Editing an antibody against a bacterial beta-hydroxyacyl-ACP dehydratase

The surface this antibody Fv covers is an exposed strand and the loop that follows it, where arginines are interspersed with alanines and phenylalanines, plus a small hydrophobic patch on a neighbouring loop. It belongs to a bacterial beta-hydroxyacyl-ACP dehydratase. All structures and binding outcomes here come from computation, and none has been measured.

Target sequence: MRFVFVDRVLDLEPGRAIETIKSVSASEDVFADHFPGFPILPGALIVEAFDQAARLLIAESHGFMRGGRLVRLTRAAFRRFVRPGDQLRVRCERRGEGWTVVAGATVDGERVATATLEYALEDGPADGFAGLARELRSVPAALARRVPA

Starting design: VH: QVQLVQSGAEVKKPGSSVKVSCKASGGTIETLLIGWVRQAPGQGLEWVGSVFPIIGKTNYARKFQGRVTITADKSSNIAYMELTSLRFEDTAVYYCARLEMRIDFGKPPRIYYTIDVWGQGTTVTVSS VL: QSALTQPPSASGSPGQSVTISCTGTYNDLGDGQSVSWYQQHAGKVPKLMIFETTERASGVPDRFSGSKSGNTASLTVSGLQAEDEADYYCSSWDETLKEFVFGGGTKLTVL

In silico complex, binder last:
């Protein structure tokens, strides 16, 4: 799995929460003239950032022996657009005893999006997440860069 | 947090115009979707229109088409609603609002909007 | 005149339940149309209570619930409290017209 919407893991509390950061690039398709003036496309990319952060939390929480499969998306809201150069800070928190994750994104302290993501657990090794998780956690926030694909 | 602070109350004569301002703080108006809603005394909520400054789009409720202009000035971080040819029935509280775009992931997925931040309201009284 | 029809008033005693209806003029709320509910206390700005027909906004007590059956949405307030006395508005978004459609409002009185 490719984590193109997670540049760095800022915090990770197994079984509870993860916080990540993504630098929004001018090369992202959202800033091409493909859908000029339509906000849905930026929202979809933020939701992918939520999903990637949540799946990393789930894998870490299960020693990378189980992963999450997204089965439901609800409560998706987008309060503003993001622009090239924005630092998208994502926080995902587990709610309840299952794997329901409440996700939010901020830019410069301003809330830009929220969603609720529900996951089914799947058995099987998630070892690829383990290597990537360690790499993403080792990069200081001030020096964070986009992780190569 | 985004806050919306509106200009003060206005008393206007029939046939004149009013321009209500809405200053954003804790956010940049250019990246927001700003809407306007009014409420006449003892009446319900009524949609006026919206501006999407980053894409340069406005949408006006059919009732106000031709009488309303909604703009945003990113340098001052202020949105405006101007209503012309005022009538007695235009007496109302005018709210600016930040709209949230929402996605219902049903089949097919649907976009809709809700209002999560309201300005304090601007009372416009039209009287002779 | 796309409209959402609400009863003009509703009432209940503390601890009881009250349901406020919101009906489209045509099948405006059918076909998966999302409904929102706003609460407005006298002299205050409206507050979002329910979105996506059934979802509570952050900080809204679970005694507020939304539902929809066919072309009629409902807001149910259980365990009524004095502070629930307010005007309640249903709303939907008309994507064709790019407009909010509000119901006429229901004044909820707690007896």
């Amino acid at each position: 799995m490719r984590f193109v919407f997670v540049d760095r893991v800022l915090d990770l509390e197994p079984g509870r929460a993860i916080e990540t950061i993504k630098s929004v690039s001018a090369s992202e398709d959202v800033f091409a003239d493909h859908f000029p003036g339509f906000p849905i496309l930026p929202g979809a990319l933020i939701v992918e950032a939520f999903d990637q952060a949540a799946r990393l939390l789930i894998a870490e929480s299960h020693g990378f022996m189980r992963g999450g499969r997204l089965v439901r998306l609800t409560r998706a809201a987008f309060r503003r657009f993001v622009r090239p150069g924005d630092q998208l800070r994502v926080r995902c928190e587990r709610r309840g005893e299952g794997w329901t994750v409440v996700a939010g994104a901020t830019v410069d302290g301003e809330r830009v999006a929220t969603a609720t993501l529900e996951y089914a657990l799947e058995d099987g090794p998630a070892d690829g997440f383990a290597g990537l998780a360690r790499e993403l956690r080792s990069v200081p926030a001030a020096l964070a860069r986009r992780v190569p694909a | 947090q985004v806050q919306l602070v509106q200009s003060g109350a206005e008393v206007k004569k029939p046939g004149s115009s009013v321009k209500v301002s809405c200053k954003a703080s804790g956010g940049t108006i250019e990246t927001l979707l700003i809407g306007w809603v009014r409420q006449a005394p003892g009446q319900g909520l009524e949609w006026v229109g919206s501006v999407f400054p980053i894409i340069g789009k406005t949408n006006y409720a059919r009732k106000f088409q031709g009488r309303v202009t909604i703009t945003a000035d990113k340098s001052s971080n202020i949105a405006y609603m101007e209503l012309t040819s005022l009538r007695f029935e235009d007496t109302a509280v005018y709210y600016c609002a930040r709209l949230e775009m929402r996605i219902d992931f049903g089949k097919p997925p649907r976009i809709y909007y809700t209002i999560d931040v309201w300005g304090q309201g601007t009372t416009v009284t039209v009287s002779s | 005149q796309s409209a959402l029809t609400q009863p003009p008033s509703a009432s209940g005693s503390p601890g009881q339940s009250v349901t406020i209806s919101c009906t489209g003029t045509y099948n405006d709320l059918g076909d998966g149309q999302s409904v929102s509910w706003y609460q407005q206390h006298a002299g205050k700005v409206p507050k979002l209570m329910i979105f996506e027909t059934t979802e509570r906004a952050s900080g809204v007590p679970d005694r507020f619930s939304g539902s929809k059956s066919g072309n009629t949405a409902s807001l149910t307030v259980s365990g009524l409290q004095a502070e629930d006395e307010a005007d309640y508005y249903c709303s939907s978004w008309d994507e064709t017209l790019k407009e909010f459609v509000f119901g006429g409002g229901t004044k909820l009185t707690v007896l």

Numbering runs sequentially along each chain, without an antibody scheme, and binder residues are marked heavy or light. At the start, CDR-H3 lies along the target strand, with backbone hydrogen bonds from heavy M101 to target F78 and from heavy I103 to target A76. Heavy E100 and D116 form salt bridges with target R79, heavy E30 with target R83, and light E55 with target R75.

Trial 1 combines heavy T31→V and F105→K. Heavy T31, in CDR-H1, rests against target R80 and R83 and shares a backbone hydrogen bond with target F81, while heavy F105, in CDR-H3, covers target L73 and A76. The variant is predicted to bind far worse than the start, which remains the running best. No reliable pose emerges. A lysine plausibly suits neither a hydrophobic patch nor an arginine-rich neighbourhood, but the lost threonine hydroxyl may also matter.

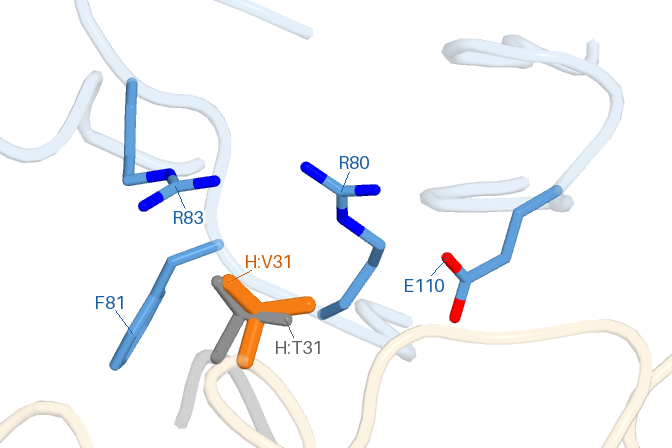
Heavy T31→V beside target R80, F81 and R83, with the old side chain gray, the new one orange and target residues blue. Dashes in these pictures mark polar contacts in a single prediction; the text follows the consensus of the predictions, so the two can differ.

Trial 2 makes heavy L99→N and I103→M in CDR-H3. The leucine only grazes target F78 and R79, whereas the isoleucine leans on target F78 and pairs with the backbone of target A76. This design underperforms badly in silico and is dropped. Its placement is too uncertain to read contacts from. Losing a strand-favoring, beta-branched residue could disturb the loop, as could making the leucine polar.

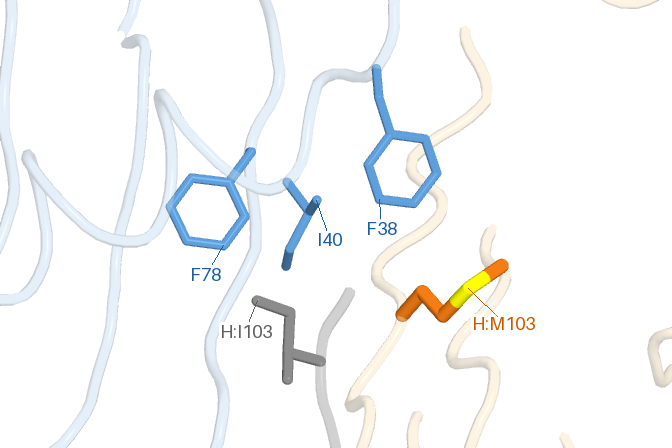
Heavy I103→M, laid onto the earlier pose, near target F38, I40 and F78.

Trial 3 tries heavy I54→M and M101→L. Heavy I54, in CDR-H2, contacts target F81 and R83, and heavy M101 contacts target I40 and F78. The pair is expected to help and becomes the running best. Heavy M54 now meets target P42 and F81, and heavy L101 keeps its hold on target F78 while leaving I40. The pose shifts, bringing heavy T28, L32 and L33 against target R83, R80 and F81 respectively, while light E55 stops packing against target R75. The closer fit of CDR-H1 may explain the gain, though neither edit can be credited alone.

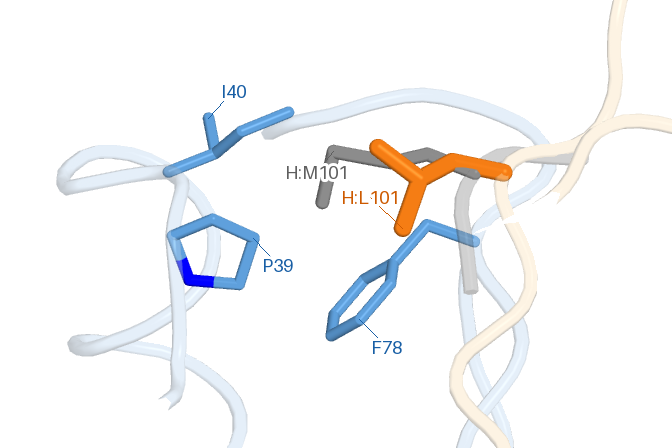
Heavy M101→L with target P39, I40 and F78.

Trial 4 pairs heavy T31→I with D116→T. The threonine now hydrogen-bonds to target R80 as well as contacting target F81 and R83, and the CDR-H3 aspartate pairs with target R79. The result is a far poorer predicted binder and is discarded. There is no dependable pose, but both edits remove a polar partner of a target arginine, which is a likely cost.

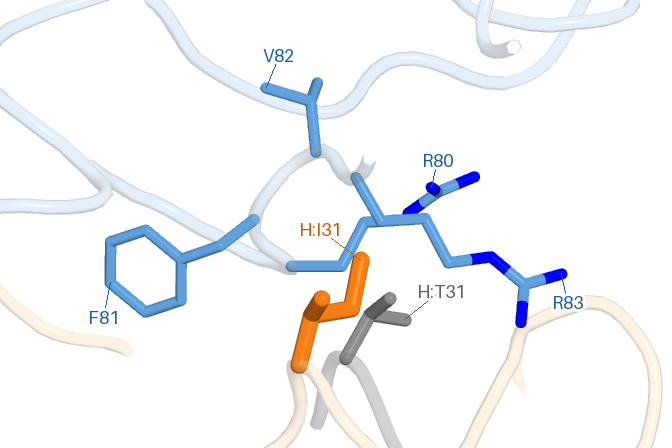
Heavy T31→I, laid onto the earlier pose, with target R80, F81, V82 and R83.

Trial 5 changes only heavy R102→H, a CDR-H3 position lying against target A77. It outperforms the running best in silico and is carried forward. The histidine touches the same alanine, so contacts do not explain the gain. A reasonable inference is that a mostly neutral ring faces less repulsion than arginine along a strand carrying positive charges.

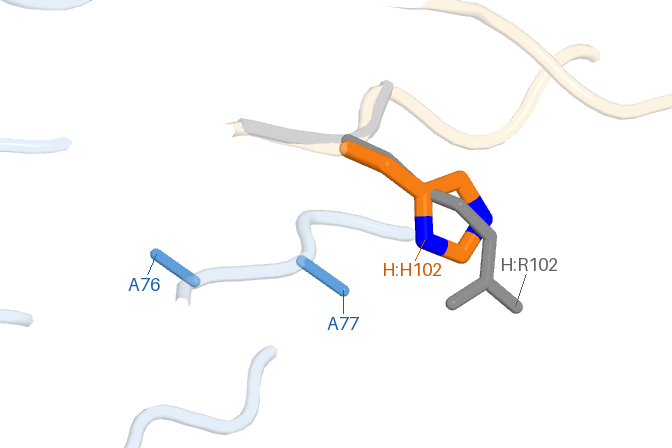
Heavy R102→H next to target A76 and A77.

Trial 6 brings heavy L33→I, in CDR-H1, and light K98→E, in CDR-L3. The leucine sits on target F81, and the lysine just brushes target G37. This variant is predicted to bind better, so both edits stay. Heavy I33 still meets target F81, and light E98 has no lasting target contact. In the shifted pose, heavy M54 settles against target P42 and heavy T31 loses its packing with target R80. Either a better hydrophobic fit or a less positive binder could be responsible.

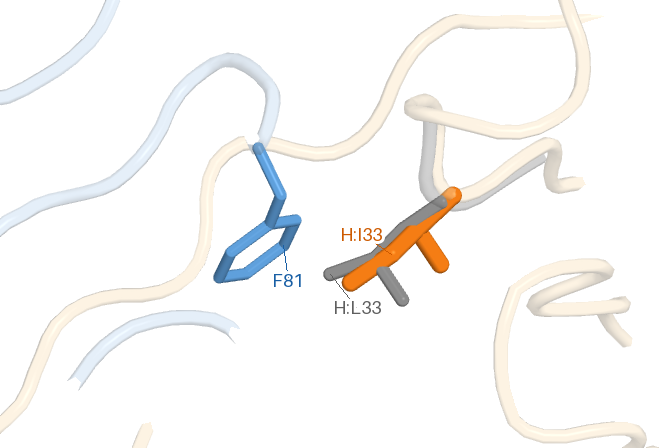
Heavy L33→I at target F81, with the old binder laid onto the new pose.

Trial 7 makes heavy L101→M and F105→I. Heavy L101 holds target F78, while heavy F105 by now spans target L73 through A76, with a backbone hydrogen bond to target T74. Together the edits are expected to hurt, and they are not kept. The methionine regains target I40, but the isoleucine packs and hydrogen-bonds only with target L73. Reduced coverage of the strand is a plausible cause, although the return to methionine may contribute.

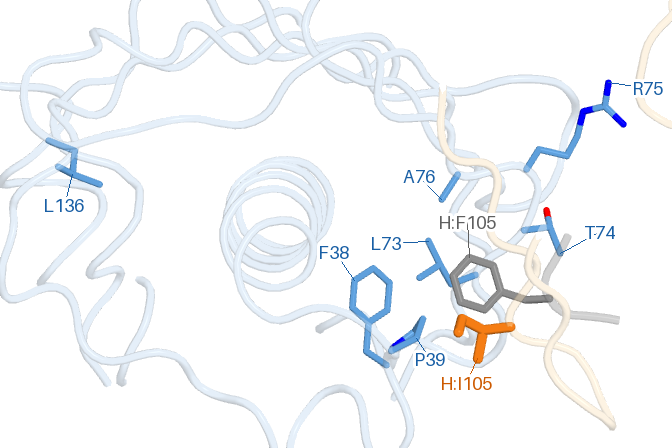
Heavy F105→I near target L73, T74, R75 and A76.

Trial 8 tests heavy T28→S and L101→F, at positions touching target R83 and F78 respectively. Predicted binding is about level, and the running best stands. The serine hydrogen-bonds to target R83, and the phenylalanine retains the backbone bond to target F78 while also reaching F81. There seems to be room for a ring here, with no evident net reward.

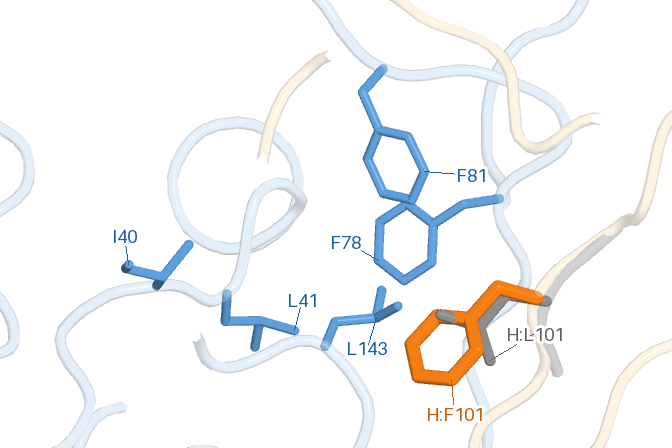
Heavy L101→F among target I40, L41, F78 and F81.

Trial 9 introduces heavy I55→A and I103→N. The former isoleucine, in CDR-H2, lies on target P42, and the latter shares a backbone bond with target A76. The design is predicted to bind far worse and is set aside. It yields no trustworthy pose. Both edits remove hydrophobic bulk, and asparagine may support strand pairing poorly, but their effects cannot be separated.

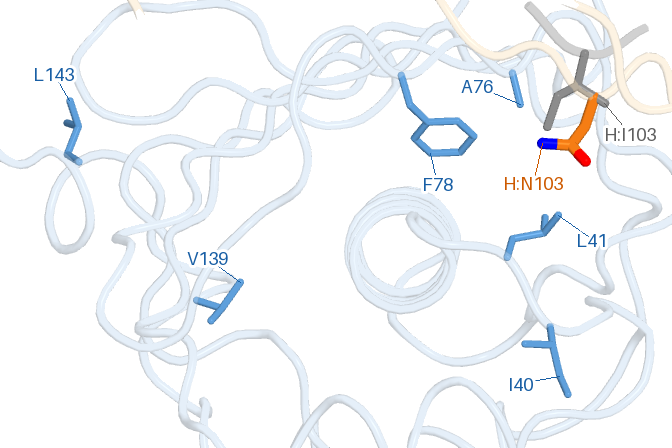
Heavy I103→N with target I40, L41, A76 and F78.

Trial 10 combines heavy L32→Q and P109→I. The leucine contacts target R80, and the CDR-H3 proline has no regular target partner. The prediction hardly moves, so neither edit is adopted. The glutamine still meets target R80, and the isoleucine skims target P39. Elsewhere, heavy T31 and I103 gain packing while heavy I33, M54 and L101 lose some, changes that may cancel out.

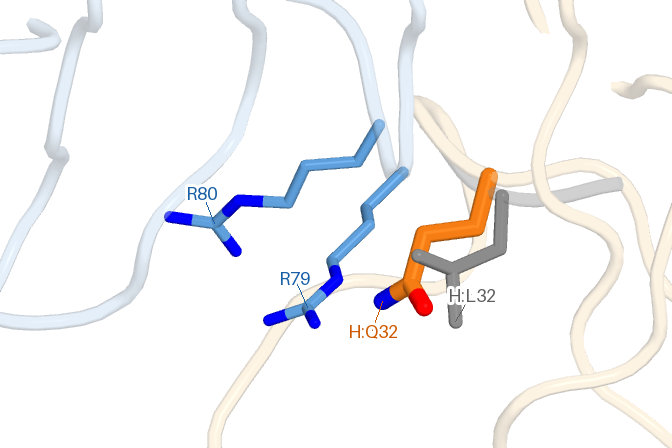
Heavy L32→Q beside target R79 and R80.

Trial 11 is heavy Y112→N, at a CDR-H3 position without persistent target contact. It performs about like the running best in silico and is not retained. The asparagine also stays clear of the target, which probably explains the tolerance despite some contact changes elsewhere.

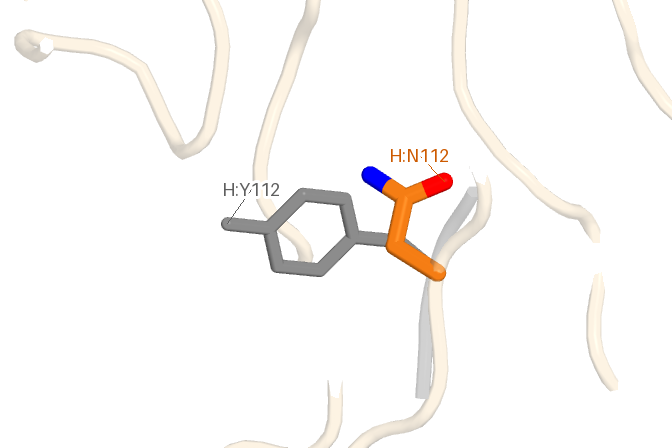
Heavy Y112→N, with no target residue close enough to draw.

Trial 12 makes heavy I55→F, where the isoleucine rests on target P42. This is a poorer predicted binder, so isoleucine stays. The ring touches the same proline, leaving the loss unexplained by contacts, though it may be too bulky for the spot.

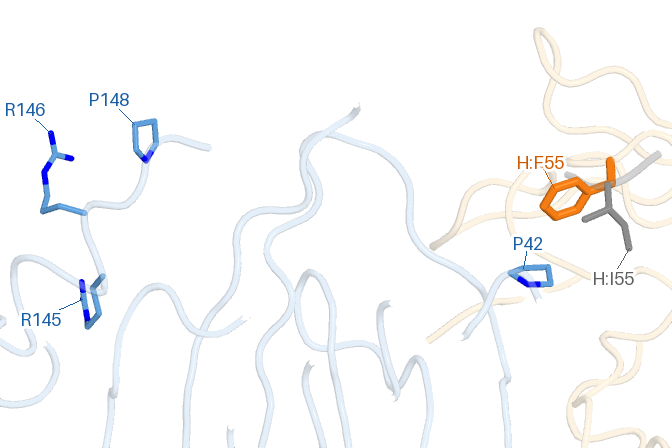
Heavy I55→F near target P42, R145, R146 and P148.

Trial 13 tries heavy F52→P in CDR-H2, replacing a ring that lies against target F81. The edit is expected to hurt and is left behind. Proline makes no stable target contact, and the pose shifts: light E55 gains a salt bridge with target R75, but heavy T28 and L32 lose target R83 and R80. The ring likely helps seat the binder, and proline may also distort the backbone.

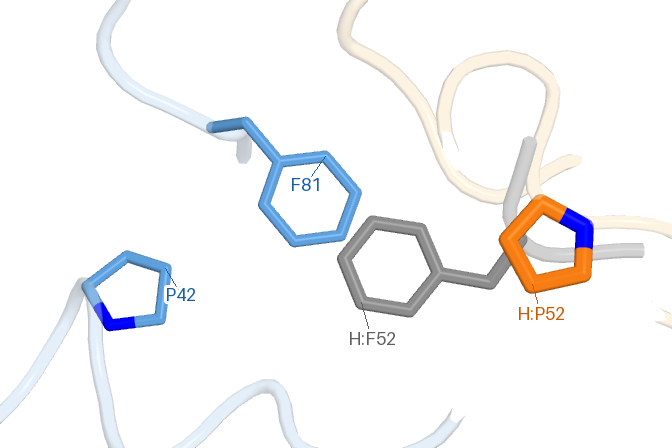
Heavy F52→P with target P42 and F81.

Trial 14 joins heavy F105→Y with light E52→Q. The phenylalanine covers target L73 through A76, and the CDR-L2 glutamate forms a salt bridge with target R75. The pair underperforms in silico and is dropped. Tyrosine keeps the backbone bond to target T74 but trades target A76 for I40. Glutamine touches target R75 without the salt bridge, and heavy E100 loses its bridge to target R79. The added hydroxyl or the lost charge pairs could be at fault.

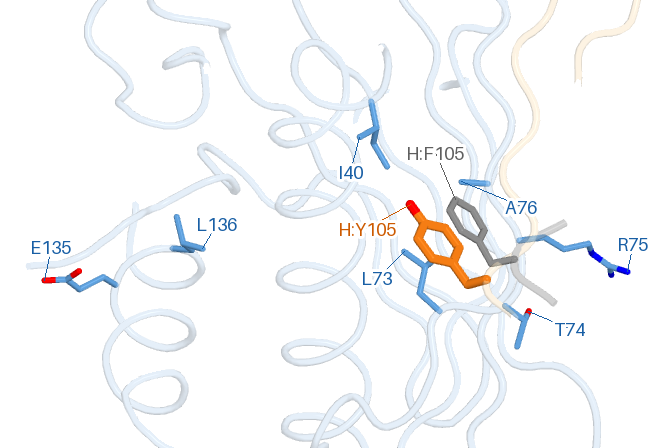
Heavy F105→Y near target I40, L73, T74, R75 and A76.

Trial 15 takes light E52→Q alone, again changing the partner of target R75. Predicted binding is essentially unchanged, and the running best keeps its glutamate. Glutamine preserves the packing, so this salt bridge appears dispensable. That points to the tyrosine, alone or in combination, as the likely problem in trial 14.

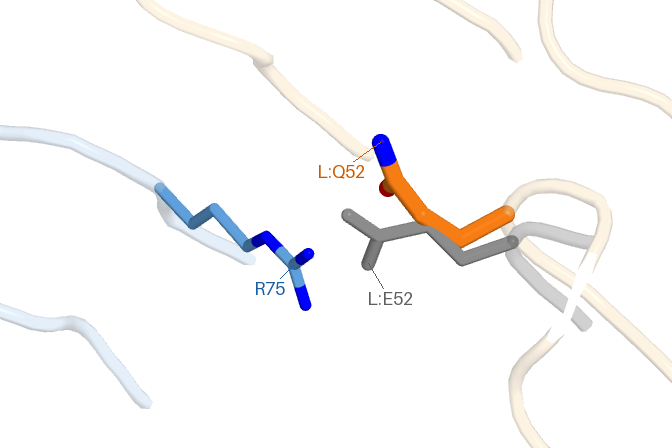
Light E52→Q beside target R75.

The overall best is the design from trial 6, carrying heavy L33→I, I54→M, M101→L and R102→H with light K98→E. It is predicted to bind far better than the start, with a confidently modelled interface.

Final design: VH: QVQLVQSGAEVKKPGSSVKVSCKASGGTIETLIIGWVRQAPGQGLEWVGSVFPMIGKTNYARKFQGRVTITADKSSNIAYMELTSLRFEDTAVYYCARLELHIDFGKPPRIYYTIDVWGQGTTVTVSS VL: QSALTQPPSASGSPGQSVTISCTGTYNDLGDGQSVSWYQQHAGKVPKLMIFETTERASGVPDRFSGSKSGNTASLTVSGLQAEDEADYYCSSWDETLEEFVFGGGTKLTVL

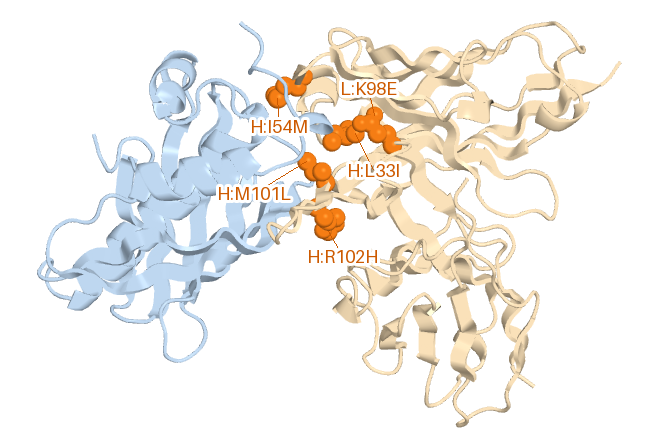
The whole final complex, with the target pale blue, the binder pale orange and side chains that differ from the start as orange spheres.

The predictions favor a binder that pairs backbone to backbone with this target, through heavy 105, 103, 101 and 31 opposite target T74, A76, F78 and F81. They favor phenylalanine at heavy 105, a hydrophobic residue such as leucine at heavy 101, and histidine over arginine at heavy 102. Around target F81 and P42, the preferred design supplies a hydrophobic cluster of heavy I33, F52, M54 and I55. Acidic heavy E30, E100, D104 and D116 meet the target arginines, while light 52 tolerates a neutral amide.

The predictions argue against proline at heavy 52, phenylalanine at heavy 55 and extra positive charge along the strand. Heavy T31 and I103 are safest left alone, since every variant changing either is predicted to bind far worse, although each also carries a second edit.